# Nanobody mutations against a turtle cystatin domain-containing protein

Target, cystatin domain-containing protein from Durocryptodira: MSSMGGWSETLDATRKVQVIADEVKPQLEEKDKKPYPVFVAIKYRSQMVAGTNYLIKVSVSNSNDECVHLKVFQSLPHEKKGPSLTSYETGKTKNDPLEPF

Starting nanobody, numbered sequentially along the chain: QVKLEESGGGLVQAGGSLRLSCAASGRTFSTLDMGWFRQTPGKERELVAAINGSGSSTHYADSVKGRFTISRDNAKSTVYLQMNSLKPEDTAVYYCAALSPDDVTYYWGPGTQVTVSS

Predicted starting complex, target first:
């Protein structure tokens, strides 16, 4: 699957992007084995597939610029499935580019 | 709200070419990611090709790589699908799709039939 192309430019997160991030937050906490009490989506990119892939930059600290990058899959709306966390990267900062992974 | 309308479908012999167009209205076109999906009866829509708002990045289904090209003209608010080396398996209704970044909502055109005869 050639999934590296077709990504939007990086855009500011919206309320709807925050909702997507919140829906996959429990999946991240389970996989990374830690809580994320600060979890604010700030940037994202989207890609058309058989649904939508999202890359979401989430700020995880009030005191520094620590971020995580999430890759999230959402099926087309008629399939009525919630978003799924495909992968993630920790140890990012607000200035790290949101590159496909 | 985005309104999409496809054109350029029809009948073509295997090995032939068609160019689909999709005119968009209702929002700033350059902020929309655009794509083409196709659907045969009894099956789900499948992505054929996608292009981001600026046109700087594209994505294709493996089954059409090297044969189909997606492009956009932001001045005309139009996205295109150039379909070359057509096969009978490409027969489907082709739908233009737009994904709005503001509301993460898909918008669809009514579709245009492409029929490839052997």
């Amino acid at each position: 699957m050639s999934s590296m192309g077709g990504w939007s430019e990086t855009l500011d997160a919206t309320r709807k992007v925050q909702v997507i991030a919140d829906e996959v937050k429990p999946q991240l906490e389970e996989k990374d084995k830690k809580p994320y009490p600060v979890f604010v989506a700030i940037k994202y990119r989207s890609q058309m597939v058989a649904g939508t892939n999202y890359l979401i930059k989430v700020s995880v600290s009030n005191s520094n610029d620590e971020c995580v990058h999430l890759k999230v899959f959402q099926s087309l709306p008629h399939e009525k499935k919630g978003p799924s966390l495909t992968s993630y990267e920790t140890g990012k900062t607000k200035n790290d580019p949101l590159e496909p992974f | 709200q985005v309104k999409l309308e496809e054109s350029g479908g029809g009948l073509v012999q295997a090995g032939g070419s068609l160019r689909l167009s999709c005119a968009a209205s209702g929002r700033t076109f350059s902020t929309l990611d655009m794509g083409w999906f196709r659907q045969t009866p009894g099956k789900e829509r499948e992505l054929v090709a996608a292009i981001n708002g600026s046109g700087s990045s594209t994505h294709y289904a493996d089954s059409v790589k090297g044969r189909f090209t997606i492009s956009r003209d932001n001045a005309k608010s139009t996205v295109y699908l150039q379909m070359n080396s057509l096969k009978p398996e490409d027969t489907a209704v082709y739908y233009c799709a737009a994904l709005s970044p503001d509301d993460v909502t898909y918008y669809w055109g009514p579709g245009t039939q492409v029929t490839v005869s052997s």

All structures and all changes in binding described here are a computational model's predictions; none was observed in an experiment.

## N52→F, S54→N, Y106→W

Q: The first step changes two CDR2 residues, N52→F and S54→N, and one in CDR3, Y106→W. How does the set compare with the starting design, which serves as the template?

A: It comes out far behind in the prediction, so the template stays. N52's side chain hydrogen-bonds to the backbone of target W7; F52 instead rests against target G5 and G6. S54 loses its hydrogen bond to target E9. W106 keeps most of Y106's contacts, including the hydrogen bond to target T52. The likelier cost is the lost CDR2 polar contacts, though the set doesn't separate the three.

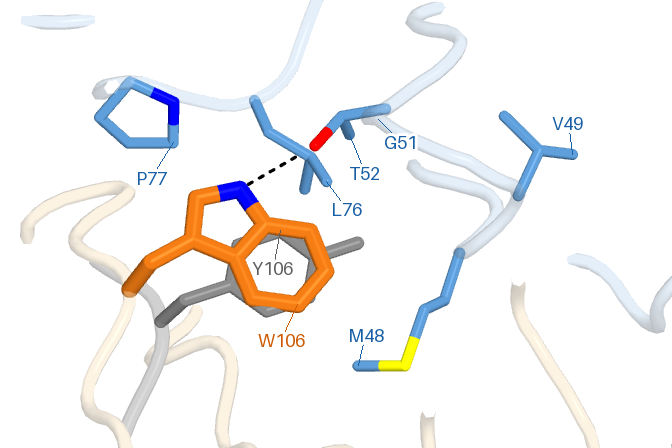
Close-up of Y106→W with target M48, V49, G51, T52, L76 and P77; the old side chain is gray, the new one orange and the target's residues blue. In every panel, a dashed line is a polar contact in that particular model; some don't hold up in repeat predictions, and the text doesn't count them.

## S54→N, D103→L

Q: What happens when S54→N in CDR2 is paired with D103→L in CDR3?

A: The pair is strongly disfavored by the calculation, and the template is kept. In the template, S54 hydrogen-bonds to target E9, while D103 lies against target K16 and bonds to it through its own backbone. The model gives no reliable pose for the variant, so its new contacts can't be read. Leucine does remove a negative charge beside a lysine, which may contribute.

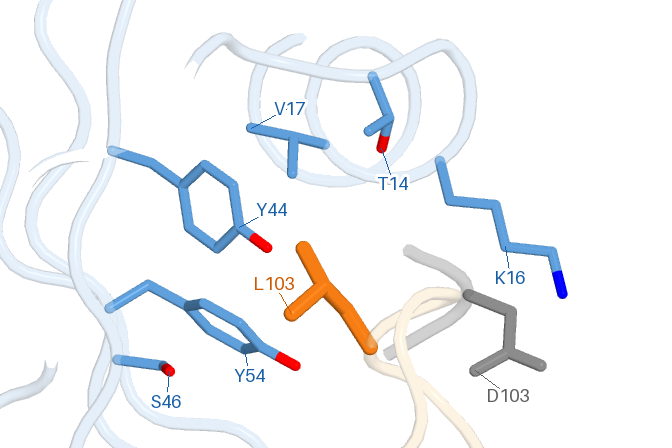
Close-up of D103→L, laid onto the earlier design's pose, with target T14, K16, V17, Y44, S46 and Y54.

## T31→I, D103→S

Q: Does the design change with T31→I in CDR1 and D103→S in CDR3?

A: Hardly: the variant is computed to be neutral, and the template remains. Residue 31 has no steady target contact before or after. S103 still touches target K16 but loses the backbone hydrogen bond. Perhaps a small polar residue is tolerable here, even without the charge.

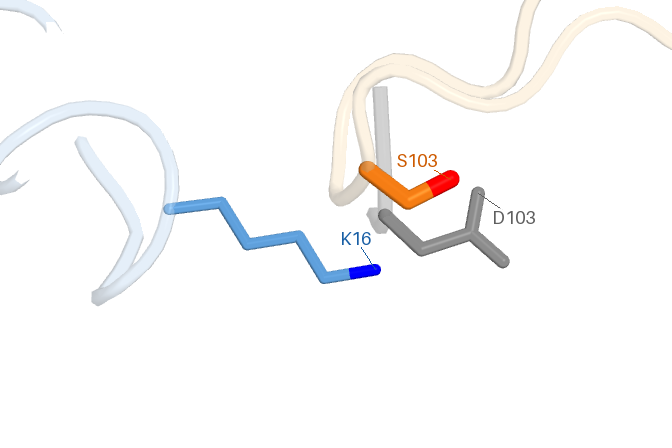
Close-up of D103→S with target K16.

## D33→L, L99→F, D103→E

Q: This step combines D33→L in CDR1 with L99→F and D103→E in CDR3. Where does it land?

A: The trio is predicted to strengthen binding, and all three mutations enter the template. D33's hydrogen bond to target S46 gives way to L33's contacts with target S8, S46 and Q47. F99 lies against target S46, T52 and Y54, where L99 made only faint contact. E103 keeps the backbone hydrogen bond to target K16 and the negative charge. The larger nonpolar side chains may add useful contact area, but no single mutation can claim the gain.

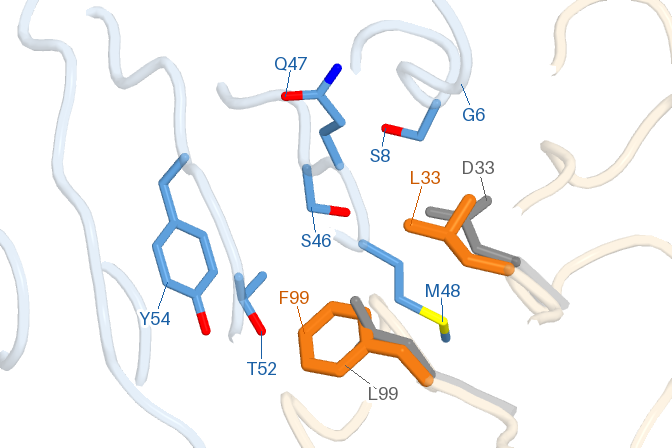
Close-up of D33→L and L99→F with target G6, S8, S46, Q47, M48, T52 and Y54.

## L33→E, Y106→F

Q: How does the new template respond to L33→E in CDR1 and Y106→F in CDR3?

A: The double mutant is inferior by the score and is not carried forward. E33 gains hydrogen bonds to target S46 and the backbone of M48, but gives up contact with S8 and Q47. F106 still covers target M48 and L76, yet loses the hydrogen bonds to T52 and the backbone of G51. Phenylalanine has no hydroxyl, which plausibly accounts for part of the loss.

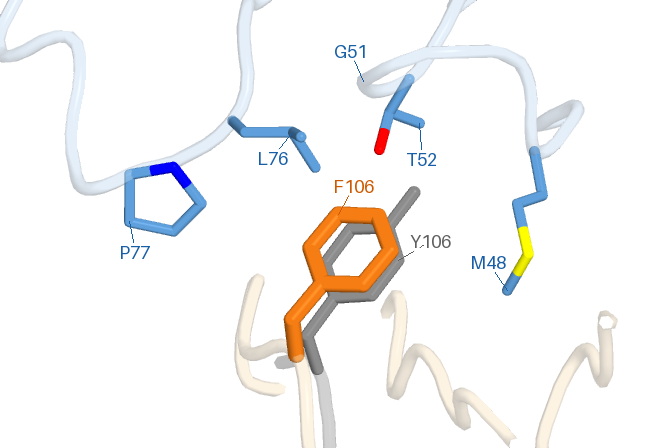
Close-up of Y106→F with target M48, G51, T52, L76 and P77.

## T105→E, Y106→Q

Q: What do the neighboring CDR3 mutations T105→E and Y106→Q do together?

A: They are predicted to weaken binding by a large margin; the template is unchanged. Residue 105 has only slight contact with target K16 either way. At 106, the tyrosine's contacts with target M48, L76 and P77 fade, and its hydrogen bonds to T52 and the backbone of G51 disappear. Glutamine lacks an aromatic ring, a probable reason for the poorer fit.

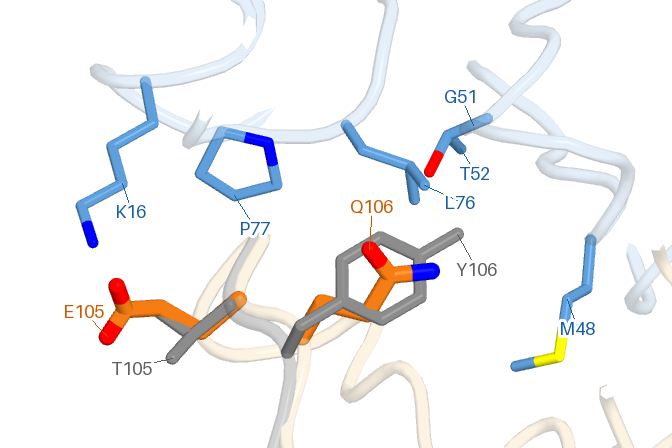
Close-up of Y106→Q and T105→E with target K16, M48, G51, T52, L76 and P77.

## A98→E, Y106→E

Q: Two CDR3 residues become glutamate here, through A98→E and Y106→E. What is the result?

A: By the score this variant is far inferior, and the template holds. A98 lightly touches target M48, while Y106 makes the broad contacts already described. The model finds no trustworthy pose for the variant. Putting two negative charges near the nonpolar side chains of M48, L76 and P77 is a likely problem, though the mutations aren't separated.

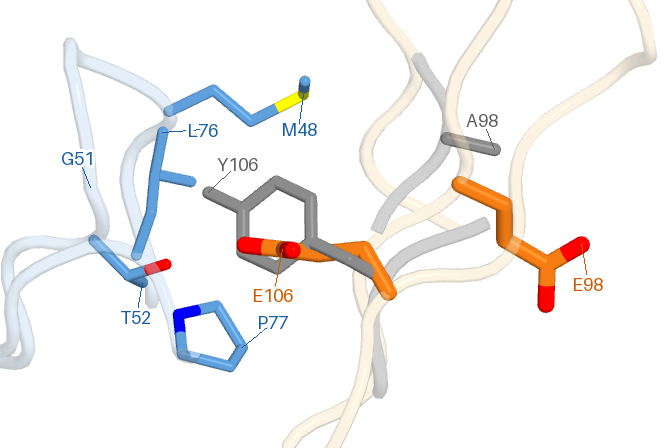
Close-up of Y106→E and A98→E with target M48, G51, T52, L76 and P77.

## A50→I, A97→M, Y106→F

Q: Here A50→I in CDR2 joins A97→M and Y106→F in CDR3. Is the combination accepted?

A: No, it is computed to be highly unfavorable, and the template carries on. A50 and A97 both sit against target M48, and Y106 touches the same methionine. With no dependable pose for the variant, the new contacts are unknown. The larger side chains at 50 and 97 may crowd a tight spot, but Y106→F could also contribute.

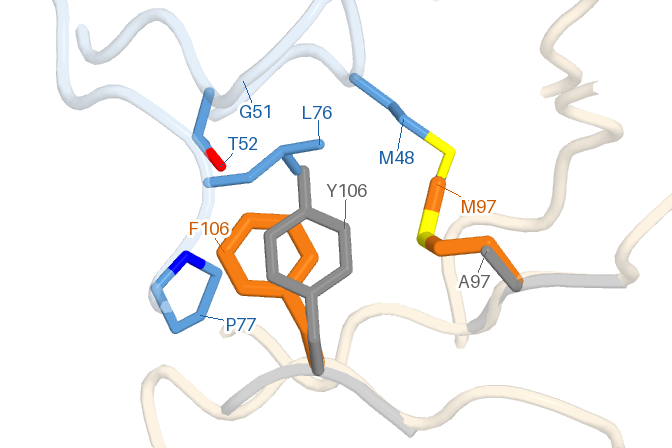
Close-up of Y106→F and A97→M, laid onto the earlier design's pose, with target M48, G51, T52, L76 and P77.

## T58→Y, A98→M

Q: What follows from T58→Y in CDR2 and A98→M in CDR3?

A: This pair comes out behind in the prediction, so neither mutation is kept. Y58 gains a backbone-to-backbone hydrogen bond with target G6, and S54 regains one to target E9. M98 touches target M48 as lightly as A98 did. These contacts look no poorer than before, so they don't explain the result.

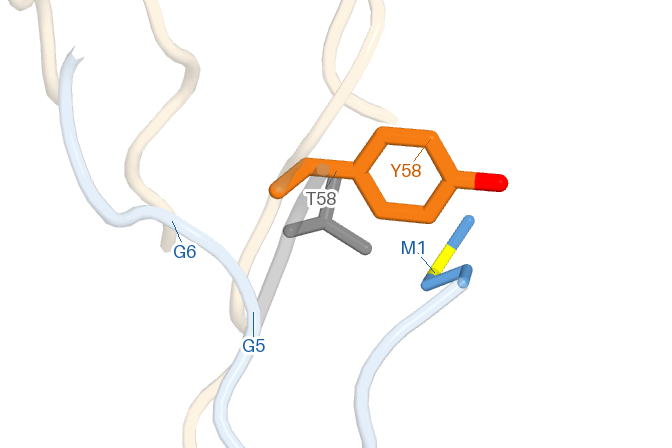
Close-up of T58→Y with target M1, G5 and G6.

## H59→W, V104→Y

Q: Larger aromatic residues arrive in CDR2 and CDR3 through H59→W and V104→Y. How do they fare?

A: They are disfavored by the calculation, and the template keeps H59 and V104. H59 touches target G5 and V49 and hydrogen-bonds to the backbone of M48; W59 turns to M1, S3 and G5. Y104 keeps target Y54 but loses K16. Nearby, Y106 loses its hydrogen bond to target T52. The added bulk may disturb neighboring contacts.

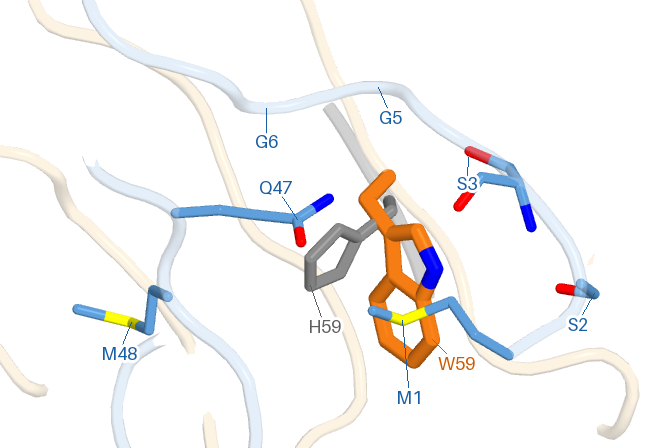
Close-up of H59→W with target M1, S2, S3, G5, G6, Q47 and M48.

## L33→S, P101→M

Q: What is the effect of L33→S in CDR1 with P101→M in CDR3?

A: The variant is level with the template in the prediction, so the template stays. S33 makes only light contact with target S8 and M48. M101, in turn, reaches target S8, L11, Y44, R45 and S46, while keeping the backbone hydrogen bond to Y44. The bigger side chain's gains may offset the smaller one's losses.

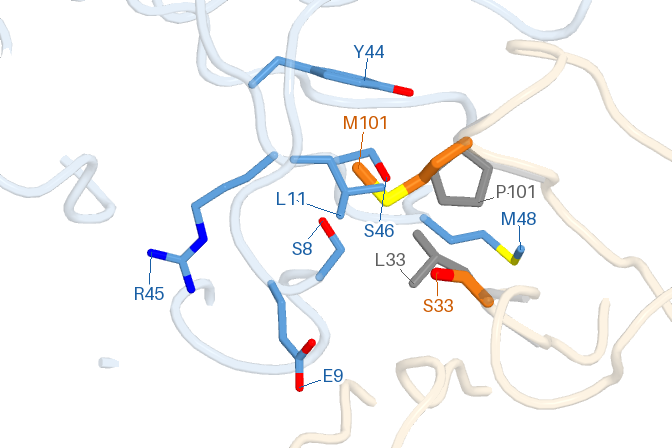
Close-up of P101→M and L33→S with target S8, E9, L11, Y44, R45, S46 and M48.

## D102→S, V104→I

Q: Two more CDR3 mutations, D102→S and V104→I, are tried together. What does the model say?

A: It computes them to be favorable, and both join the template. S102 retains a faint contact with target Y44 and loses the one with T14. I104 rests on target K16 and Y54, just as V104 did. The contact pattern is almost unchanged, so it doesn't show where the gain comes from.

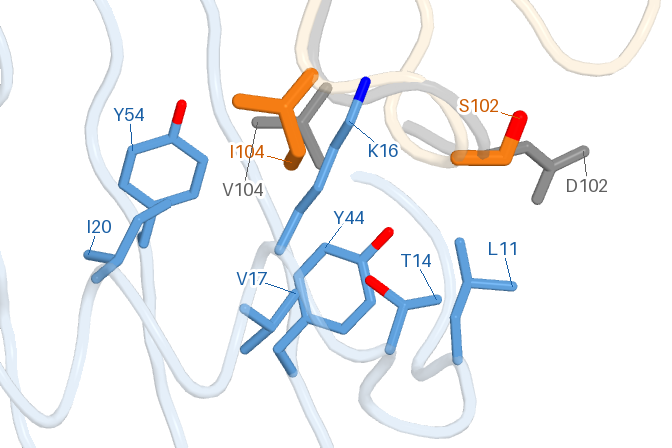
Close-up of V104→I and D102→S with target L11, T14, K16, V17, I20, Y44 and Y54.

## I104→L, Y106→W

Q: Y106→W returns, this time with I104→L. Where does this CDR3 pair rank?

A: It is superior by the score, and the template now carries L104 and W106. L104 keeps the contacts with target K16 and Y54. W106 lies against target M48, G51, L76 and P77 and keeps the hydrogen bond to T52, though not the one to the backbone of G51. Tryptophan's larger aromatic surface may suit this largely nonpolar patch. The same mutation sat in the losing first set, so company or context matters.

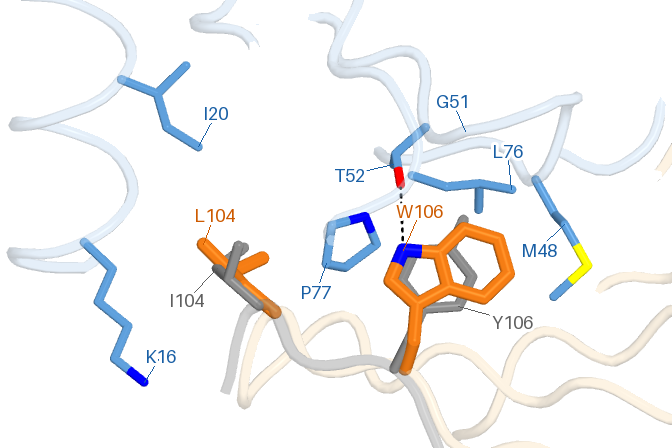
Close-up of Y106→W and I104→L with target K16, I20, M48, G51, T52, L76 and P77.

## L33→D, W106→E

Q: What if acidic residues replace two nonpolar ones, through L33→D in CDR1 and W106→E in CDR3?

A: Predicted binding weakens greatly, and the template is retained. L33 touches target S8, S46, Q47 and M48, and W106 covers the patch around M48 and L76. No credible pose emerges for the variant. Charge in place of nonpolar surface is a reasonable explanation, without dividing blame between the two sites.

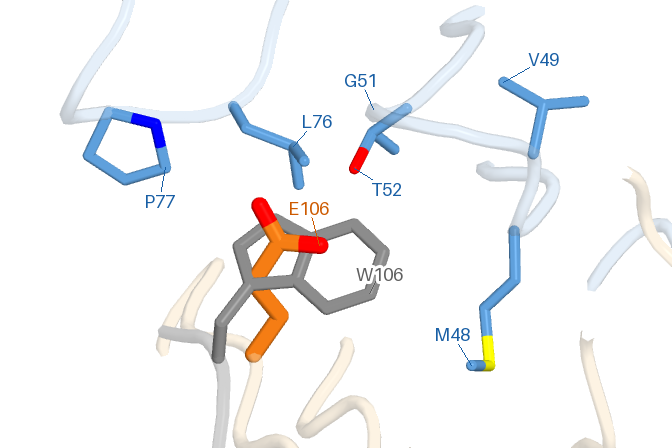
Close-up of W106→E with target M48, V49, G51, T52, L76 and P77.

## G35→F, H59→S

Q: How does the template take G35→F in CDR1 and H59→S in CDR2?

A: Badly: the pair falls far behind in the prediction and is dropped. G35 lightly touches target M48, and H59 now rests on target S3. The variant's pose is too uncertain to interpret. Phenylalanine is much larger than glycine and may not fit, but H59→S could also matter.

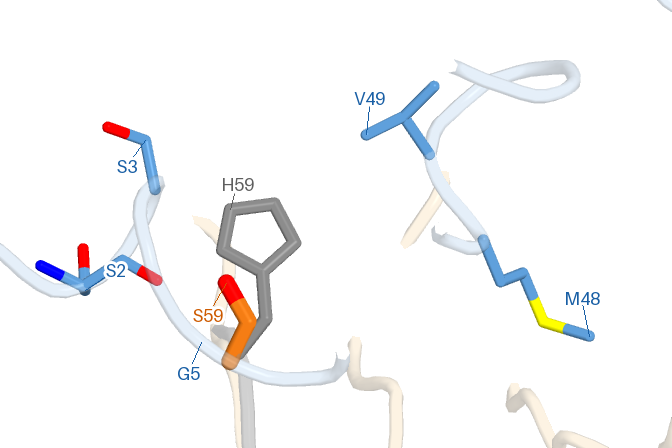
Close-up of H59→S, laid onto the earlier design's pose, with target S2, S3, G5, M48 and V49.

## E103→Q, L104→W

Q: Adjacent CDR3 residues change through E103→Q and L104→W. Does the template give way?

A: It doesn't; the double mutant is computed to be unfavorable. Q103 loses the backbone hydrogen bond to target K16 and keeps only slight contact. W104 holds target Y54 but swaps K16 for I20 and Q74. W106 also loses its hydrogen bond to target T52. Glutamine's lack of charge beside the lysine may be one factor.

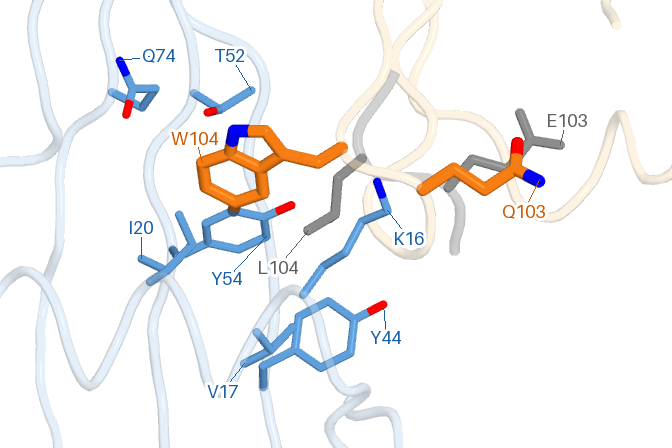
Close-up of L104→W and E103→Q with target K16, V17, I20, Y44, T52, Y54 and Q74.

## The final design

The overall best is the template from the I104→L, Y106→W step. Relative to the start it carries D33→L, L99→F, D102→S, D103→E, V104→L and Y106→W, and it is predicted to bind far better.

Final nanobody: QVKLEESGGGLVQAGGSLRLSCAASGRTFSTLLMGWFRQTPGKERELVAAINGSGSSTHYADSVKGRFTISRDNAKSTVYLQMNSLKPEDTAVYYCAAFSPSELTWYWGPGTQVTVSS

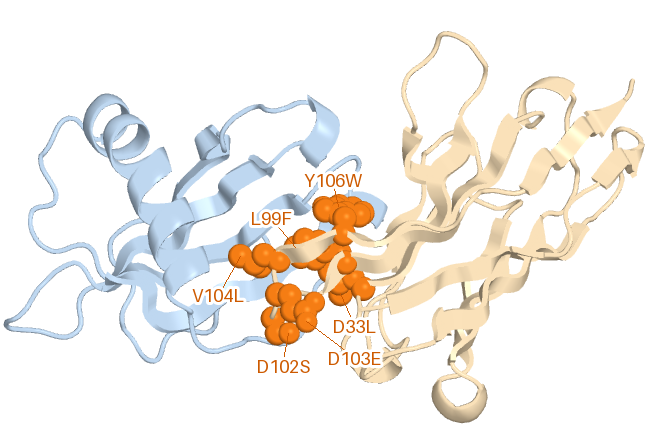
The whole final complex, with the target pale blue, the binder pale orange and the side chains that differ from the start shown as orange spheres.

## What this target wants from a binder

The predictions favor a broad aromatic side chain at binder position 106, against target M48, G51, L76 and P77, with a hydrogen bond to T52. Tryptophan is in the best design; every set with glutamine, glutamate or phenylalanine there loses, though always alongside other mutations.

At 33, leucine suits the surface around target S8, S46, Q47 and M48. Sets with acidic replacements lose, while serine breaks even beside P101→M. F99 adds contact with target T52 and Y54, but was tested only within a winning trio.

Near target K16, an acidic residue at 103 looks favorable. Serine is tolerated in one set, so the charge may not be essential; sets with leucine or glutamine fall behind. At 104, the medium-sized aliphatic residues isoleucine and leucine appear in winning sets, and tyrosine and tryptophan in losing ones.

Around target M48, the safer course is to keep G35, A50, A97 and A98 small, since every set that enlarges them loses. In CDR2, keeping N52, S54, T58 and H59 is also favored, with the same doubt: none of these was changed alone.